# Designing an antibody Fv against LSm6

The target is the eukaryotic U6 snRNA-associated Sm-like protein LSm6.

Target sequence: MSLRKQTPSDFLKQIGRPVVVKLNSGVDYRGVLACLDGYMNIALEQTEEYVNGQLKNKYGDAFIRGNNVLYISTQKRRM

Starting Fv, numbered sequentially along each chain: VH: QVQLVQSGAEVKKPGASVKVSCKASGYSLDDLIIHWVRQAPGQGLEWMGYIVLEAGLTKYNEKFRGKATMTSDTSASTAYMELSSLRSDDTAVYYCARYDPGIQGLDYWGQGTTVTVSS VL: DIVMTQSPSTLSASVGDRVTITCKASQDVKDNLAWYQQKPGKAPKLLISDATTLQSGVPSRFSGSGSGTEFTLTISSLQPDDFATYFCQQNKKSPRTFGQGTKLEIK

Predicted complex (target, then binder):
Amino acid sequence: MSLRKQTPSDFLKQIGRPVVVKLNSGVDYRGVLACLDGYMNIALEQTEEYVNGQLKNKYGDAFIRGNNVLYISTQKRRM
Amino acid sequence: QVQLVQSGAEVKKPGASVKVSCKASGYSLDDLIIHWVRQAPGQGLEWMGYIVLEAGLTKYNEKFRGKATMTSDTSASTAYMELSSLRSDDTAVYYCARYDPGIQGLDYWGQGTTVTVSS
Amino acid sequence: DIVMTQSPSTLSASVGDRVTITCKASQDVKDNLAWYQQKPGKAPKLLISDATTLQSGVPSRFSGSGSGTEFTLTISSLQPDDFATYFCQQNKKSPRTFGQGTKLEIK
């Protein structure tokens, strides 16, 4: 688990790969990382919103404001 | 309730460039995701990419990288697409359309901008 | 790129007919498929998203089915307003791709 200090450059090589974006609110967004900028503004694809471990919404393409992002994880969990 | 109004038709010579605008108005303009789609005369639809209006984040169909440049002006609620080094096969109607994450589709479309490239 | 192949390319039918248009994806797109209707000189109109979800204001005679690689748009009783070109689009993987279109004509 790589939860050390994160910067946008830490995730450039993750473009095109599955990620979990944890928001300050506690909500998780799971999807494929499409794009991000230096403010941690994030575009996701195939996006699903999880609240308390439960799938609440599917969005396909989604935009997440950087100021709402707590962290990004690559979540290599196999199921 | 989103309305997308595009700039008018353009006639250009090969080698020129053109900038098409797509002004959004109406309800819930935050976090707009605008897709660009073209349609050559008598042809089907071809996806060009999208831009997140507020942040300027872009994703291109790689076929159009270098040809198309998508930008935005958040204060004017407007997306732009600039096409460079125009060729006759760039002649098409260029549409902008809003992607709604909840719907998972392009639910509001601009009227289209016809770009004609001829010598 | 995921190739979307529609069949038939042209379909002639009469008012009242049940028509079926198919869309085949070259790769698994799960449910990430939309159907659009386009009339001459107009922008496309979203009919169905997420393979089966009918959009608000779209008549109930339209329905979508399928998952994975094979999808169907059905019009249960064709009306005069339904003569148009129909496109499927996958929205799972970039570049997002459309089928080549199915032109539905009056017989």

Every structure and binding outcome described here is predicted by computation, and none has been measured.

## CDR-H2 and the surface around target F63

Problem: The first mutant carries the swap VH V52->N in CDR-H2. How does it compare with its parent, the starting design?

Solution: It ranks worse. VH V52 rests against the ring of target F63, a nonpolar surface that suits valine. Asparagine is similar in size but polar, so it is probably a poorer partner for that ring. The mutant yields no reliable model of the complex, leaving its contacts unknown. The parent keeps valine.

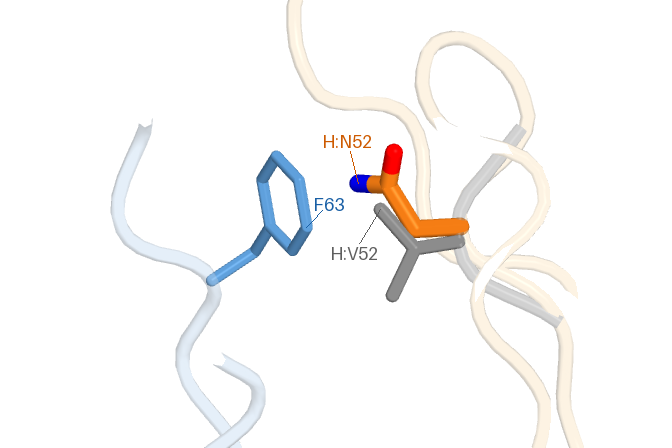
VH V52->N beside target F63, with the old side chain in gray, the new one in orange and the target in blue. Here and below, any dashes link polar atoms that lie close in one sampled model; the text follows the consensus of the predictions, so the two can differ.

Problem: Further along CDR-H2, what does VH L57->V do?

Solution: Predicted affinity decreases sharply. VH L57 lies across a patch formed by target C35, L36, D37, N41, I42, A43 and F63. Valine is also hydrophobic, but it is shorter and branches closer to the backbone, so it probably cannot cover the same ground. The mutant cannot be placed on the target with confidence, and the swap is dropped.

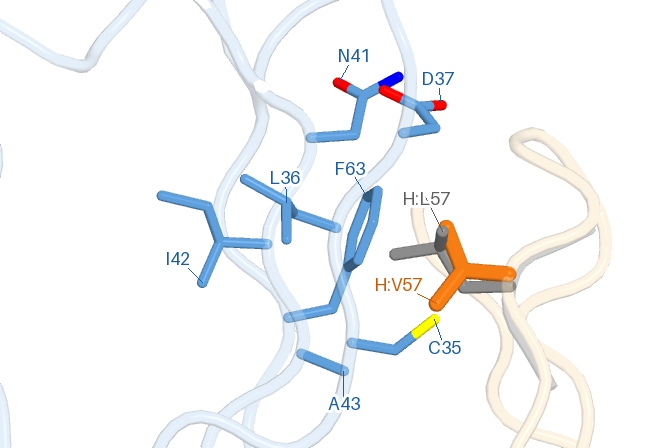
VH L57->V with target C35, L36, D37, N41, I42, A43 and F63.

Problem: How does a larger side chain fare there, in VH L57->W?

Solution: This swap is predicted to be severely damaging. No trustworthy bound structure emerges, so the reason is an inference: the broad, rigid indole may fit poorly where leucine settles between target C35 and F63. Leucine stays.

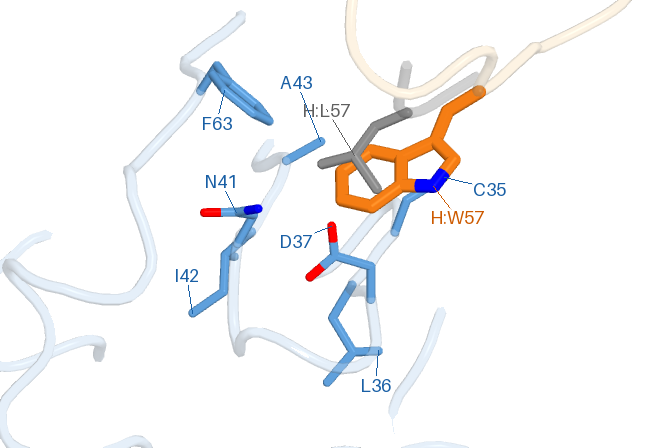
VH L57->W at the target patch that includes C35, N41, I42 and F63.

## The VL loops and target E45, Q46 and D61

Problem: What follows from VL N32->S in CDR-L1?

Solution: The mutant ranks about the same as the parent. Neither asparagine nor the smaller serine makes a lasting contact with the target, which probably explains why the exchange matters so little. The swap is not carried forward.

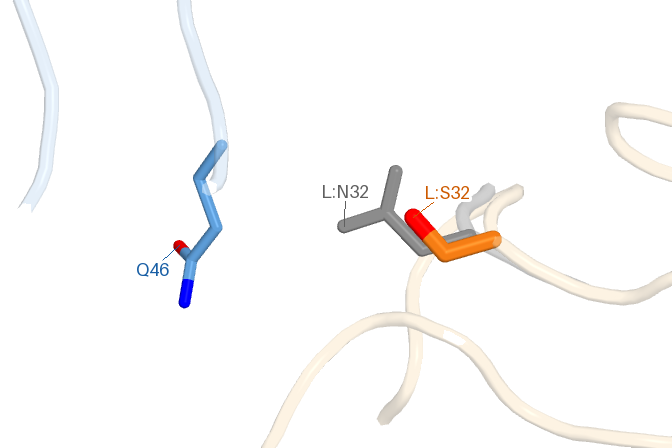
VL N32->S, shown with target Q46.

Problem: In CDR-L3, VL R96->K exchanges one basic residue for another. How does it rank?

Solution: It is predicted to be tolerated, ranking about level with the parent. Lysine, like arginine, forms salt bridges with target E45 and D61. Elsewhere, VL S94 gains a hydrogen bond to target E45, while VH I33 loses contact with target D61 and A62, and VH L57 with target A43. The preserved charge pairing seems sufficient, but there is no net gain and the parent retains arginine.

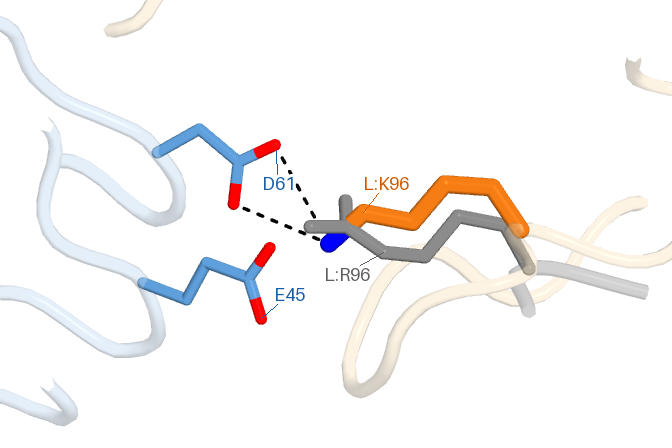
VL R96->K with target E45 and D61.

Problem: What happens with VL R96->G?

Solution: The mutant ranks far worse and is discarded. Its binding geometry is uncertain, but glycine has no side chain to replace the salt bridges to target E45 and D61. Together with the lysine result, this suggests that these acidic residues need a positive partner. Extra loop flexibility from glycine could also contribute.

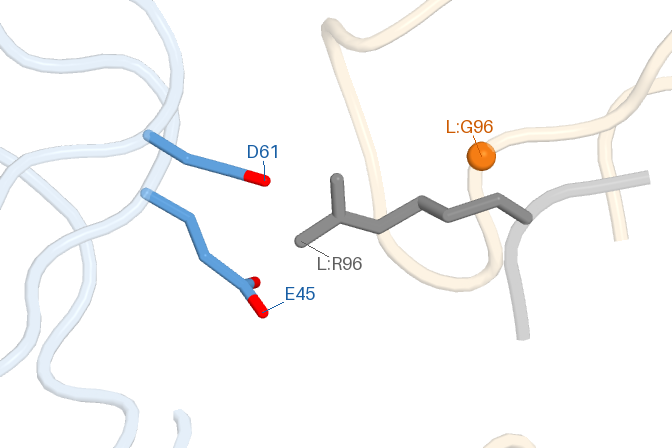
VL R96->G with target E45 and D61.

## CDR-H3 and the strand around target Y59

Problem: What is the effect of VH Q104->R in CDR-H3?

Solution: Predicted affinity increases. Glutamine lies against target K58 and Y59. Arginine keeps those contacts and adds a hydrogen bond to the backbone of K58, although VH P101 loses its contact with target D61. Arginine beside lysine might seem unfavorable, but its long side chain can donate a hydrogen bond to a backbone carbonyl, which plausibly explains the gain. This mutant becomes the parent.

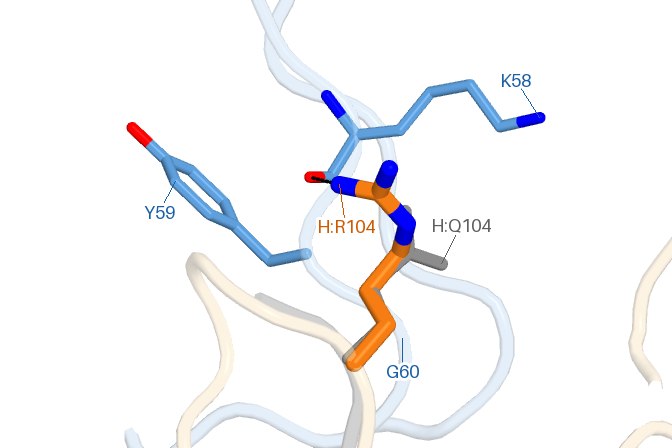
VH Q104->R with target K58, Y59 and G60.

Problem: With VH R104 in place, how does VH P101->R in the same loop fare?

Solution: The swap is predicted to be strongly advantageous. In the parent, proline touches only target Y59. Arginine preserves that contact and reaches target Y29 with a hydrogen bond, while VH E54 gains contact with target F63. The new bond, which proline cannot make, is a likely contributor, and releasing proline's constraint on the backbone may help too. The new parent carries both VH R101 and VH R104.

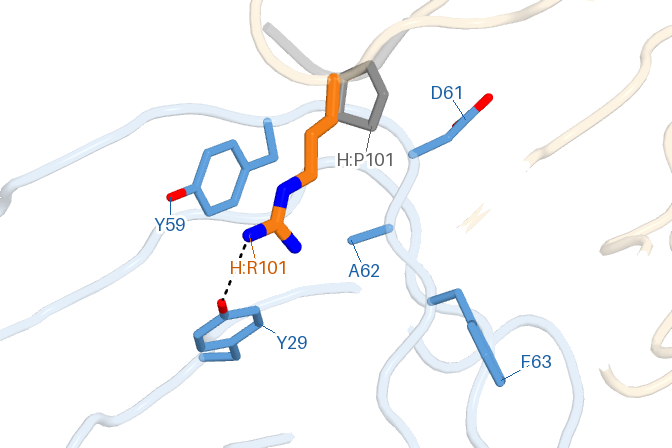
VH P101->R with target Y29, Y59, D61, A62 and F63.

## CDR-H2 and CDR-H3 across the target's strands

Problem: How does VH L57->V behave in this parent, with its altered CDR-H3?

Solution: Once again it ranks far worse. This time the contacts can be read: valine touches target C35 and D37 but loses leucine's contacts with L36, N41, I42, A43 and F63. VH E54 also comes away from target F63. The pattern supports the idea that valine is too short for the patch, and the parent is unchanged.

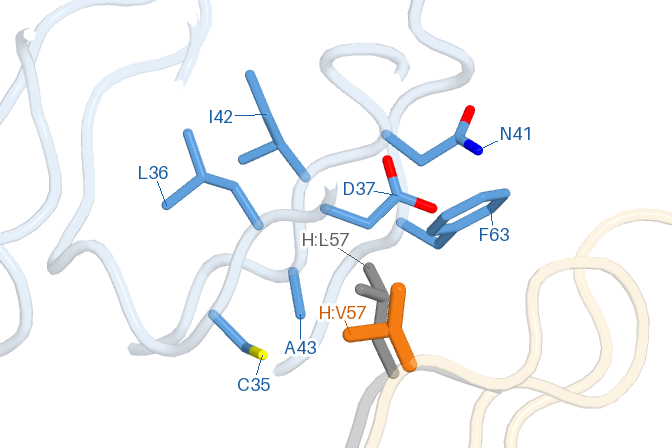
VH L57->V at the target patch that includes C35, D37, I42 and F63.

Problem: Back in CDR-H3, what does VH R104->V do?

Solution: Predicted affinity decreases. Valine still meets target Y59, but both the packing against target K58 and the hydrogen bond to its backbone disappear. Glutamine touches K58 and arginine also bonds to it, so this position appears to reward reach combined with a hydrogen-bond donor. Arginine is kept.

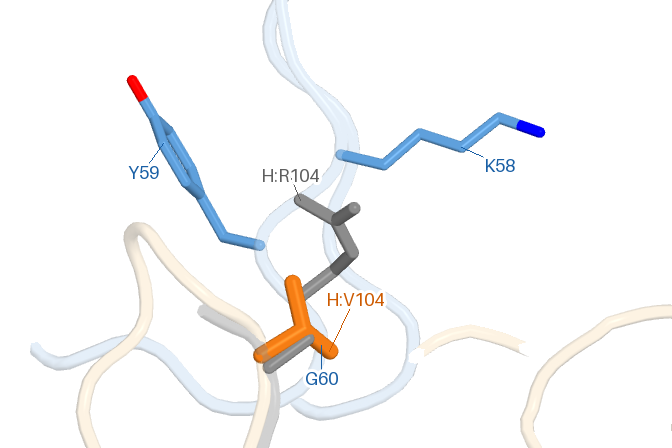
VH R104->V with target K58, Y59 and G60.

Problem: Where does the CDR-H2 mutant VH Y50->R rank?

Solution: It ranks worse than the parent. Tyrosine forms a hydrogen bond with target E45, whereas arginine only grazes target A34, A43 and E45 and makes no salt bridge. VH Y99 also loses contact with target G60. The rigid ring probably positions its donor better, and E45 already has a positive partner in VL R96. Tyrosine remains.

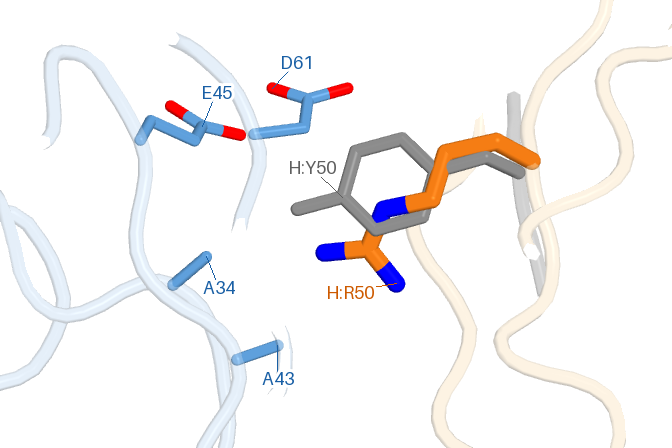
VH Y50->R with target A34, A43, E45 and D61.

## CDR-H1, CDR-H2 and CDR-L3 against the target's loops and strands

Problem: In CDR-H1, what comes of VH D31->G?

Solution: Predicted affinity is essentially unchanged. Aspartate sits against target F63 and forms a salt bridge with target R65, while glycine merely brushes them. The neighboring VH D30 picks up a salt bridge to R65, which may compensate. VH Y99 loses contact with target G60 at no evident cost. The parent keeps aspartate.

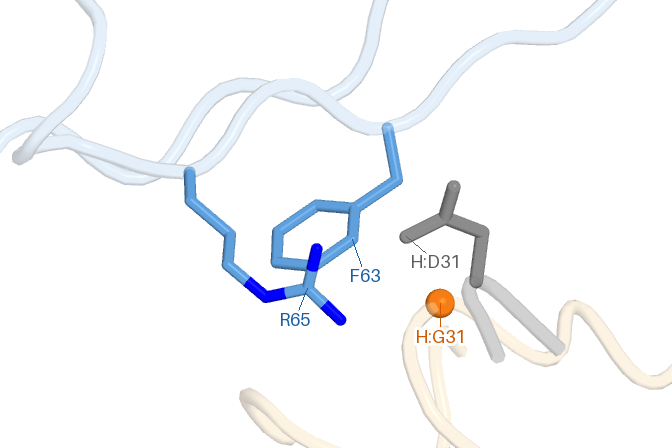
VH D31->G with target F63 and R65.

Problem: How does VH L57->Y in CDR-H2 compare with the parent?

Solution: It is predicted to be highly damaging and is not adopted. Tyrosine retains target C35 and A43 and adds A34, but gives up L36, D37, N41, I42 and F63. The hydrogen bond from VH H35 to target D61 also goes, as do the contacts of VH A55 with target N41 and VH Y99 with target G60. The long ring appears to sit off the patch and disturb the surrounding fit.

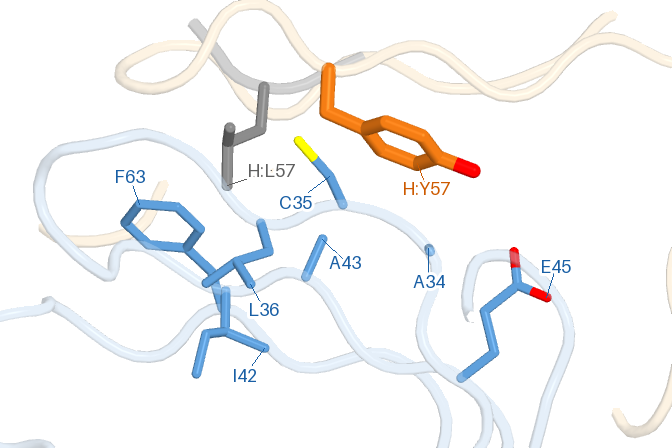
VH L57->Y with target A34, C35, L36, I42, A43, E45 and F63.

Problem: What does VL K92->R in CDR-L3 change?

Solution: The ranking stays about where it is. Lysine lies against target Q46 and hydrogen-bonds to it through the binder's backbone. Arginine does the same and adds a side-chain hydrogen bond to Q46, while VH Y99 loses contact with target G60. The added bond may be worth little more than the bonds to water it replaces. Lysine stays in the parent.

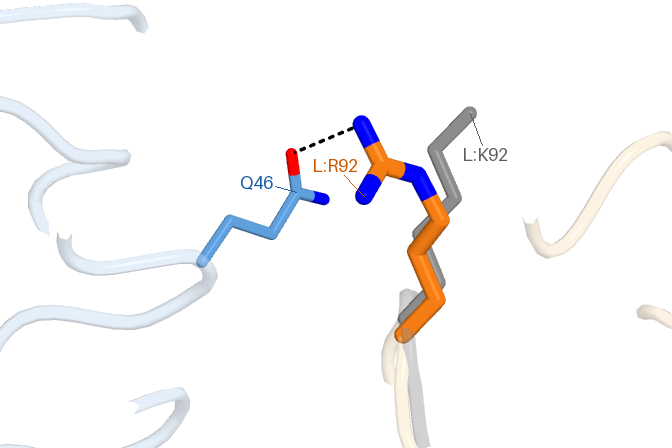
VL K92->R with target Q46.

Problem: How does an aromatic residue fare in CDR-H1, as VH D31->Y?

Solution: The swap is predicted to be tolerated, with no clear gain or loss. Tyrosine maintains the contact with target F63 but lacks the salt bridge to target R65, and no replacement bridge appears. That bridge therefore seems dispensable, perhaps because VH E54 also pairs with R65. The parent is again retained.

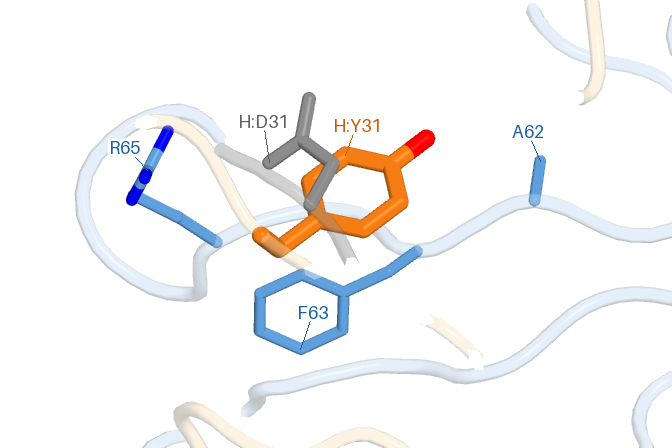
VH D31->Y with target A62, F63 and R65.

Problem: What does VH L57->W do in the parent that carries VH R101 and VH R104?

Solution: Predicted affinity decreases steeply, and leucine is kept. Tryptophan touches the same target residues as leucine, so its own contacts do not explain the result. Elsewhere, VH A55 loses target N41, VH Y99 loses target G60, and VL S94 loses a hydrogen bond that it makes to target E45 in this parent, while VH D30 gains contact with target R65. The bulky ring may cover the patch only by straining the rest of the interface.

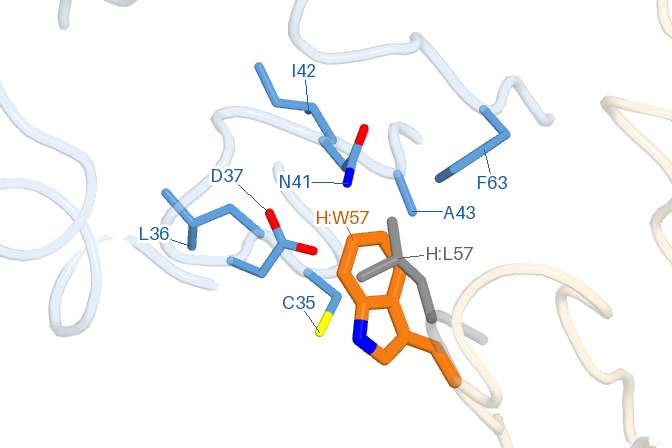
VH L57->W with target C35, L36, D37, N41, I42, A43 and F63.

## The whole interface

The best design carries VH Q104->R and VH P101->R. It ranks far better than the starting design, and its interface is predicted with confidence.

Final sequence: VH: QVQLVQSGAEVKKPGASVKVSCKASGYSLDDLIIHWVRQAPGQGLEWMGYIVLEAGLTKYNEKFRGKATMTSDTSASTAYMELSSLRSDDTAVYYCARYDRGIRGLDYWGQGTTVTVSS VL: DIVMTQSPSTLSASVGDRVTITCKASQDVKDNLAWYQQKPGKAPKLLISDATTLQSGVPSRFSGSGSGTEFTLTISSLQPDDFATYFCQQNKKSPRTFGQGTKLEIK

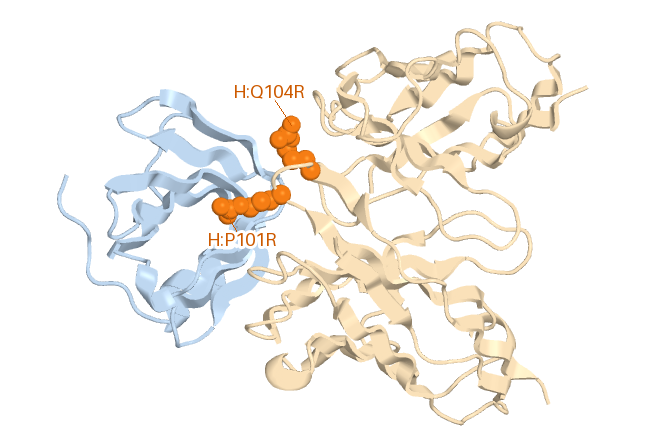
The whole final complex, with LSm6 in pale blue, the Fv in pale orange and the changed side chains, VH R101 and VH R104, as orange spheres.

Against LSm6, the predictions favor closely fitting aliphatic side chains in CDR-H2. VH 57 needs leucine's shape for the patch of target C35 to D37, N41 to A43 and F63, since valine, tyrosine and tryptophan all rank far worse. At VH 52, nonpolar valine is preferred to asparagine against target F63.

At target E45 and D61, they favor a positive charge at VL 96, either arginine or lysine, and tyrosine over arginine at VH 50. VH H35 and VH Y99 supply further modelled hydrogen bonds, though no mutant tests them. In CDR-H3, they favor long hydrogen-bond donors: VH R101 reaches target Y29, VH R104 reaches the backbone of target K58, and both rest on target Y59.

VH 31, VL 32 and VL 92 accept the swaps tried without predicted benefit. The changes to avoid are shrinking or enlarging VH L57, making VH V52 polar, stripping the side chain from VL 96, shortening VH R104, and placing arginine at VH 50 simply because an acidic residue lies nearby.